Scientist: The target is the SF3 helicase domain of large T antigen from budgerigar fledgling disease virus.

Target sequence: PDVDVIVDILQTMVKNPPKRRYYIFKGPVNTGKTTVAAAILALCTGASLNVNGTPDRLQFELGCAIDQFMVLFEDVKGTPEPDTNLPSGFGMVNLDNLRDHLEGSVPVNLERKHQNKVSQIFPPGIITMNNYVLPHTIQARARTLVNFKHIKVYAKALRNN

Starting minibinder: MSEKEFQKMRNKQIVRIHIRQIRVLMELLKKTDAEGVRRLKIQLKRLLEHPEDDDVLETAIDVTHDVIVNDVRRQEAQ

Predicted complex (target, then binder):
Amino acid sequence: PDVDVIVDILQTMVKNPPKRRYYIFKGPVNTGKTTVAAAILALCTGASLNVNGTPDRLQFELGCAIDQFMVLFEDVKGTPEPDTNLPSGFGMVNLDNLRDHLEGSVPVNLERKHQNKVSQIFPPGIITMNNYVLPHTIQARARTLVNFKHIKVYAKALRNN
Amino acid sequence: MSEKEFQKMRNKQIVRIHIRQIRVLMELLKKTDAEGVRRLKIQLKRLLEHPEDDDVLETAIDVTHDVIVNDVRRQEAQ
Repeated sequence: PDVDVIVDILQTMVKNPPKRRYYIFKGPVNTGKTTVAAAILALCTGASLNVNGTPDRLQFELGCAIDQFMVLFEDVKGTPEPDTNLPSGFGMVNLDNLRDHLEGSVPVNLERKHQNKVSQIFPPGIITMNNYVLPHTIQARARTLVNFKHIKVYAKALRNN
Repeated sequence: MSEKEFQKMRNKQIVRIHIRQIRVLMELLKKTDAEGVRRLKIQLKRLLEHPEDDDVLETAIDVTHDVIVNDVRRQEAQ
């Protein structure tokens, strides 16, 4: 992505606005999407979450977002696009069920293991994905969809952090 | 929850998290951006002294954003 996109992402994470506060990094492996996302996560001191598991495990993964500046939903899986050799997964379905979390317009209940639940506005963040089908409902909540094909220049710049 | 109560809760959450963010950024930048760290120290002090002041929070956010953007641009120029 160009510098203007990176600046927009940083502004969104800092301001934590309601609605349209998630960025989708979509592309195949070795395009730099994970490297760029990891660099932004480190600058913003966020949490990386795995939403590809069962709904029961998801609840405790979401608890890692308590008091976090941003989150990274890493390597979200779903229905592969045609002619891809990708494993199917439930991550996109799980994200579609996290409407209030992604929007940030109401507090949500989060819990750590063996602790009381906390009611917080879920942080903004980044979703990374390979060439899986992106449901319109998730795309409508995203601020920007970033397609990673020619990201090597930006990936180099962010890695020097 | 009223809209006013929600906004107050949201601002308190943002202040608490932003204080932590400033401390991490100061550590990350201490050897590469002394001016950025200096600006962040000023904002950290103001946030700690005036945690309910919306203008203080807005200024701290703006300074933090500027420091981060400058770091990104510095890395890009190299």

Colleague: All structures and binding effects here are predictions, not measurements, and may be mistaken.

Scientist: What does the binder swap I17S do?

Colleague: Predicted binding is reduced. Serine removes hydrophobic bulk from helix 1, but neither version is placed reliably on the target, so contacts cannot explain the drop. The starting design remains our reference, the best so far.

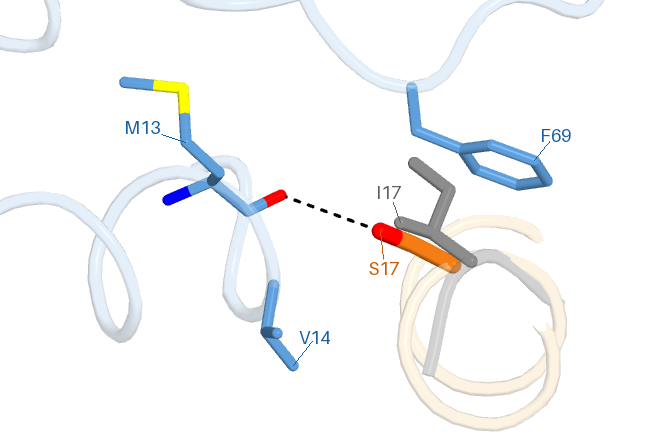
I17S near target M13, V14 and F69, with the old binder overlaid on the new pose; the old side chain is gray, the new one orange and target residues blue. Throughout, dashed lines are the polar contacts of just the one model drawn; only those that persist from model to model count as bonds in the text.

Scientist: And R10L together with D71S?

Colleague: That pair is computed to be unfavorable. It removes a positive charge from helix 1 and a negative one from helix 3. The binding mode is still uncertain, and neither swap can be blamed alone.

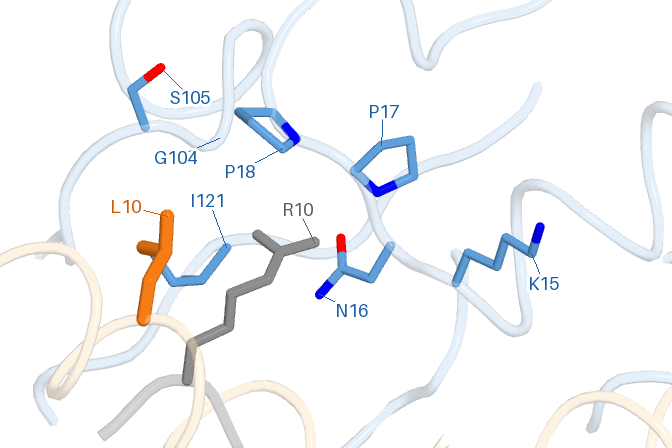
R10L with nearby target residues, including N16, P17, G104 and I121.

Scientist: What about H65Y, on helix 3?

Colleague: Predicted binding is essentially unchanged. Tyrosine offers a larger aromatic ring than histidine, but the binder still has no dependable placement.

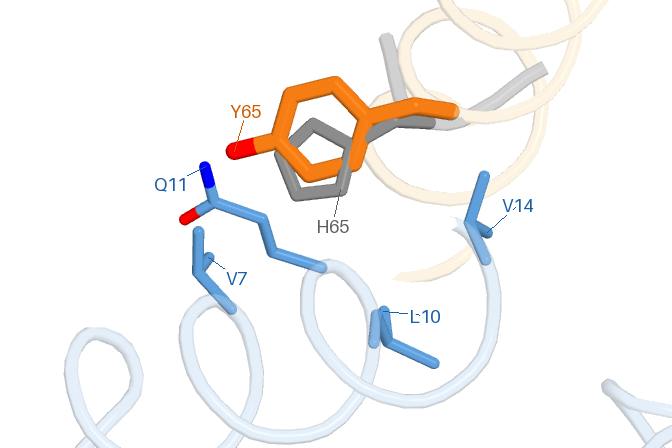
H65Y beside target V7, L10, Q11 and V14.

Scientist: How does R20K fare on helix 1?

Colleague: It is computed to be about neutral. Lysine preserves the positive charge, and the docking stays unresolved. We keep the starting design.

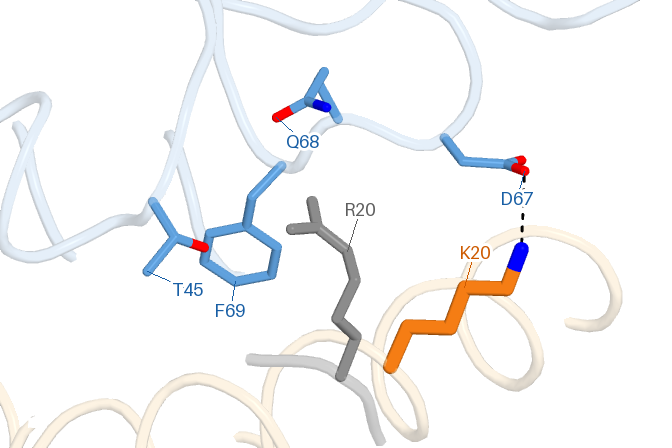
R20K near target T45, D67, Q68 and F69.

Scientist: What happens with I68M?

Colleague: Predicted binding is greatly improved, and this candidate becomes the reference. The binder now adopts a well-defined position, with its M68 on helix 3 nestled against target L10, V14, L43, C44 and F69. Methionine is longer and more flexible than the branched isoleucine, which may let it fit this hydrophobic patch better.

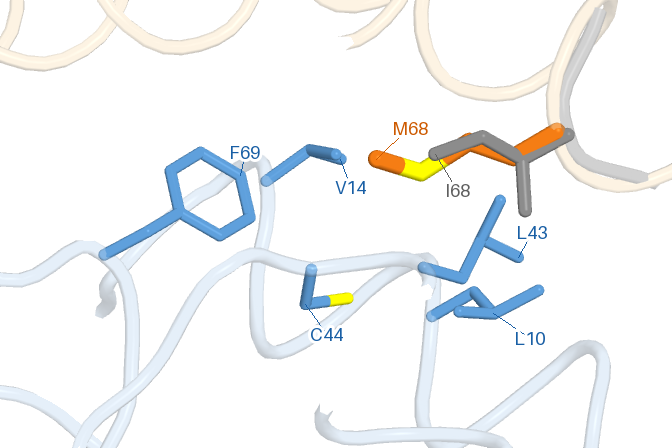
I68M among target L10, V14, L43, C44 and F69.

Scientist: With M68 in place, what do F6A and Q13S do together?

Colleague: They are computed to be strongly unfavorable, so neither is kept. On helix 1, binder F6 rests against target S105, V106, P107 and I121, whereas alanine makes no lasting contact. Binder Q13 lies against target Q120 and I121 and hydrogen-bonds to the latter's backbone; serine only grazes target D67. Binder M9 and R10 also lose contacts, although others appear elsewhere. The shorter side chains probably loosen this end of the helix, but their effects cannot be separated.

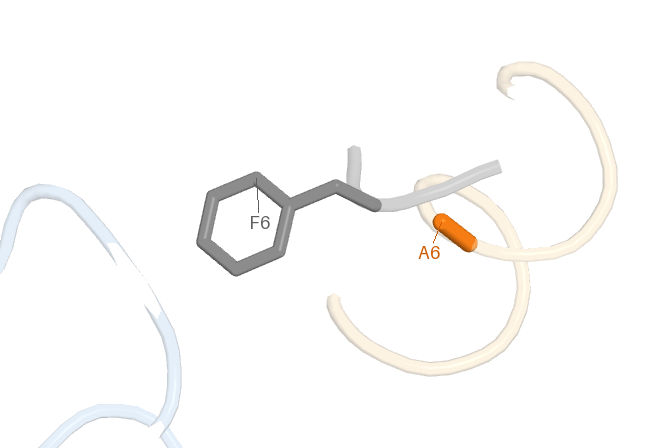
F6A, with the old binder overlaid on the new pose and no target residue near enough to draw.

Scientist: How about I61M?

Colleague: Predicted binding improves slightly, and the swap joins the reference. Either side chain on helix 3 touches target V14 and K15. Binder D62 gains a salt bridge to that lysine, while binder L28 and H65 lose contact with target L43 and V14, respectively. The benefit may come from a small adjustment that allows the charges to pair.

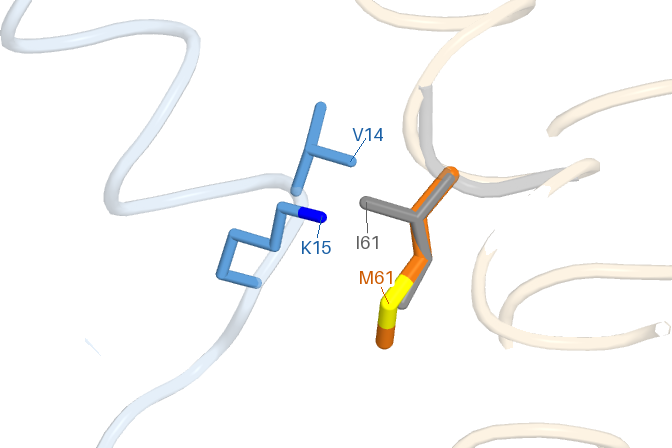
I61M beside target V14 and K15.

Scientist: What does H65I do?

Colleague: It leaves predicted binding about the same. The binder's histidine hydrogen-bonds to the backbone of target V7 and Q11 and leans on target L10 and Q11. Isoleucine cannot form those bonds and instead sits against target Q11, V14 and K15. With gains and losses elsewhere too, this looks like an even trade, and H65 stays.

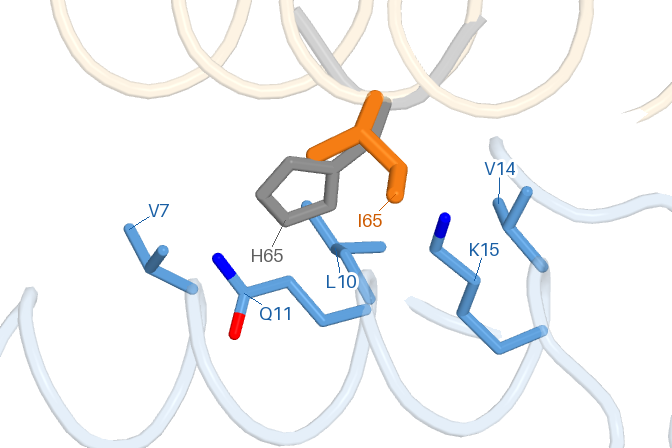
H65I with target V7, L10, Q11, V14 and K15.

Scientist: And M9F, on helix 1?

Colleague: The computed effect is roughly neutral. Phenylalanine retains methionine's contacts with target P107 and I121 and also reaches target Q120. Further contacts appear elsewhere, yet they bring no clear advantage, so the reference stands.

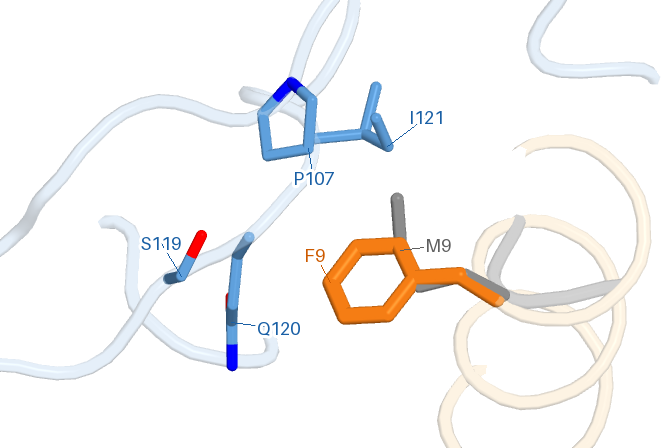
M9F near target P107, S119, Q120 and I121.

Scientist: What if M9F comes with V24A?

Colleague: That candidate is computed to be slightly favorable, and both swaps enter the reference. Binder position 9 still touches target P107 and I121, and position 24, farther along helix 1, still touches target T45. Binder L28 regains target L43, while binder I14 and R20 lose contacts. Since M9F alone is neutral, the smaller alanine seems to tip the balance, though it may need F9 alongside it. The contacts do not show why.

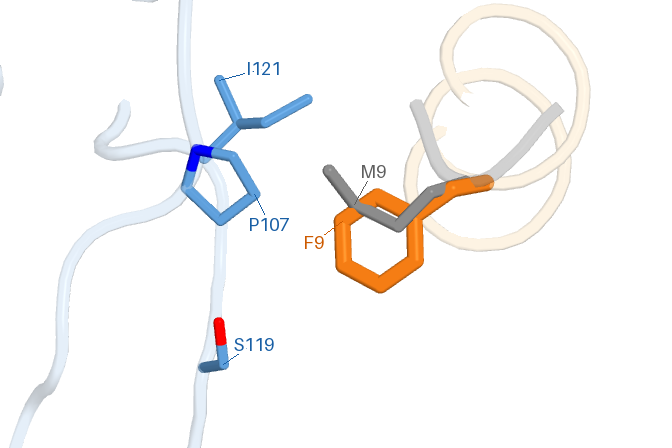
M9F in the paired candidate, with target P107, S119 and I121.

Scientist: How do Q13W and L25G fare together?

Colleague: Predicted binding is sharply reduced, and the binder can no longer be placed reliably. Tryptophan replaces the glutamine that hydrogen-bonds to the backbone of target I121, and may be too bulky there. Binder L25 only brushes target L43, but glycine could destabilize helix 1. Either swap might be responsible, and both are dropped.

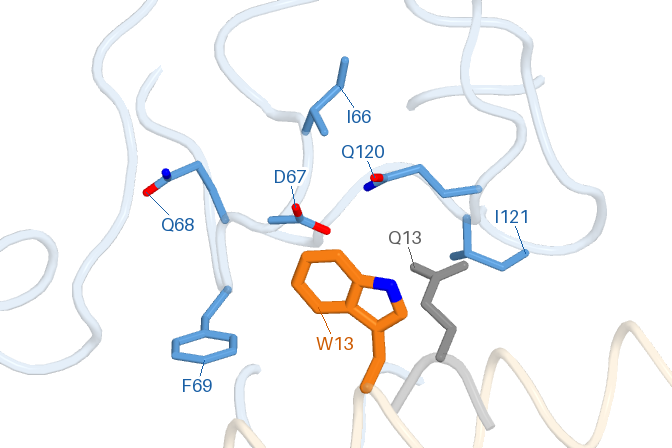
Q13W with target residues including D67, F69, Q120 and I121.

Scientist: What does R20K do in the current reference?

Colleague: Predicted binding is again about unchanged. The binder's arginine forms a salt bridge with target D67, while lysine hydrogen-bonds to that residue's backbone. Either long, positive side chain appears acceptable beside this aspartate. R20 stays.

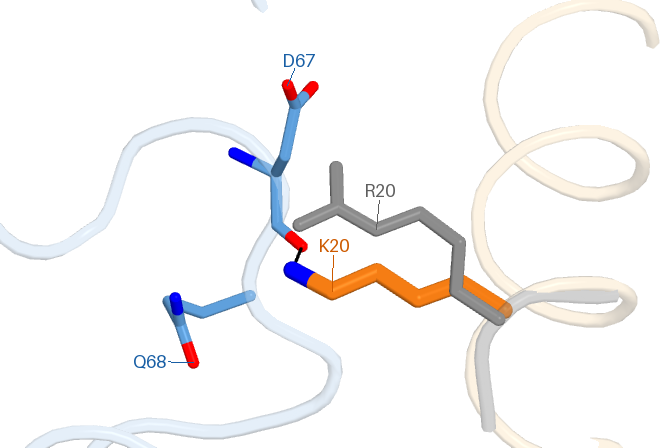
R20K beside target D67 and Q68.

Scientist: And H65F?

Colleague: This swap is computed to be about neutral and is not kept. Phenylalanine gives up histidine's hydrogen bonds but spreads across target V7, L10, Q11 and V14, with some contacts shifting elsewhere. As with isoleucine, nonpolar contact may make up for the missing bonds.

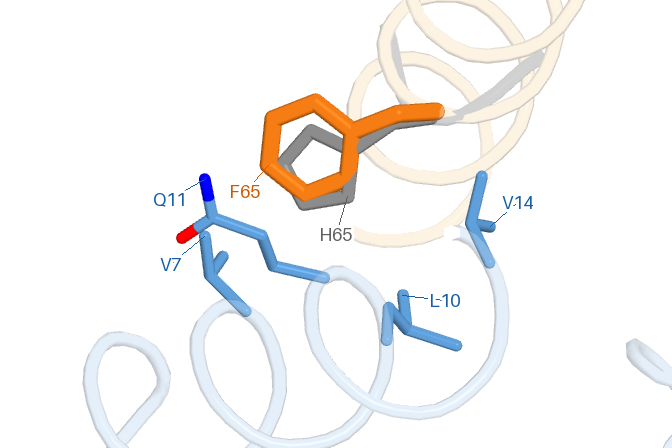
H65F against target V7, L10, Q11 and V14.

Scientist: What about Q21I with G36A?

Colleague: The pair is computed to be highly unfavorable, leaving no trustworthy binding mode, so the reference stands. Binder Q21, on helix 1, hydrogen-bonds to target T45 and the backbone of target L43 while touching target C44 and F69. Isoleucine's side chain cannot supply those bonds. Binder G36, on helix 2, has no persistent target contact, but alanine could affect the fold, so the cause is not isolated.

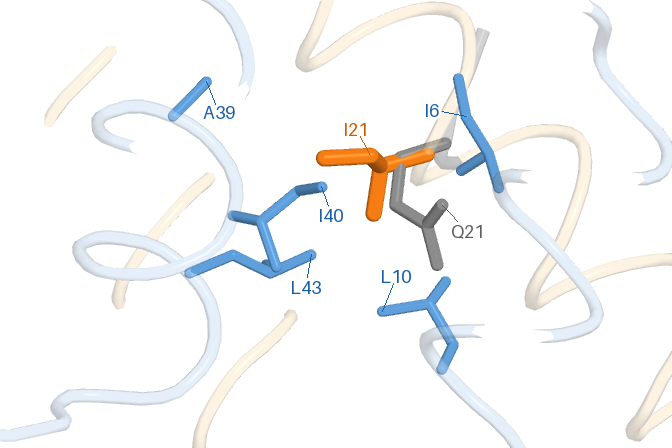
Q21I near target I6, L10, A39, I40 and L43, with the old binder overlaid on the new pose.

Scientist: How does Q21N compare with the reference?

Colleague: Predicted binding is nearly unchanged. The shorter amide still touches target C44 and F69 and bonds to target T45, though the bond to target L43 disappears and other contacts shift. That suggests the backbone bond is dispensable when the remaining interactions survive. Q21 is retained.

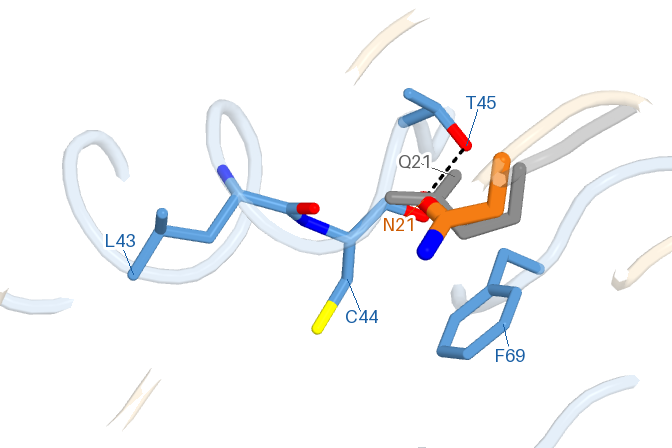
Q21N with target L43, C44, T45 and F69.

Scientist: And Q13E combined with M61W?

Colleague: Predicted binding is slightly reduced, so neither is kept. Tryptophan touches target V14 and K15, as methionine does. Glutamate lacks glutamine's hydrogen-bond donor, loses the bond to target I121 and only skims target S119 and Q120. Binder F6 and F9 also lose their hold on target I121. This points toward position 13, although the tryptophan could contribute.

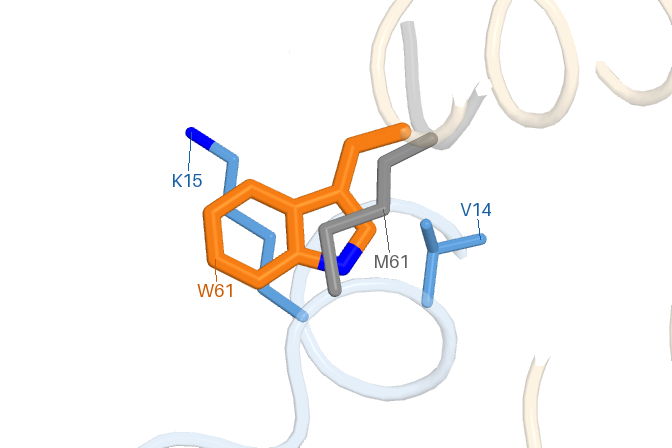
M61W beside target V14 and K15.

Scientist: Which candidate is best overall?

Colleague: The one carrying M9F, V24A, I61M and I68M. Its predicted binding is greatly improved over the start, and its interface is modelled with confidence.

Its sequence: MSEKEFQKFRNKQIVRIHIRQIRALMELLKKTDAEGVRRLKIQLKRLLEHPEDDDVLETAMDVTHDVMVNDVRRQEAQ

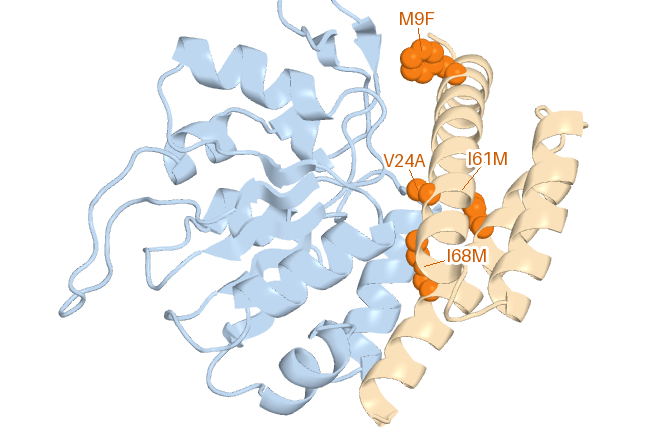
The whole final complex, with the target pale blue, the binder pale orange and side chains that differ from the start as orange spheres.

Scientist: So what does this target want from a binder?

Colleague: Above all, the predictions favor methionine over isoleucine at binder position 68, reaching into the hydrophobic patch of target L10, L43, C44 and F69. Also on helix 3, they modestly favor methionine at 61, with the binder's acidic E58 and D62 pairing with target K15. Binder position 65 accepts histidine, isoleucine or phenylalanine.

On helix 1, they favor large hydrophobic side chains at 6 and 9 against target P107 and I121, glutamine at 13 to bond with the target backbone, and an amide at 21 near target T45. Alanine suits position 24, at least alongside binder F9. Binder R10 bonds to target loop backbones, binder I17 lies against target D67 and F69, and positive side chains at binder 16 and 20 complement that aspartate.

The predictions argue against serine at binder 17. From paired swaps only, they also caution against shrinking binder F6, replacing its R10 or Q21 with hydrophobic residues, removing its Q13 amide, or putting glycine within helix 1.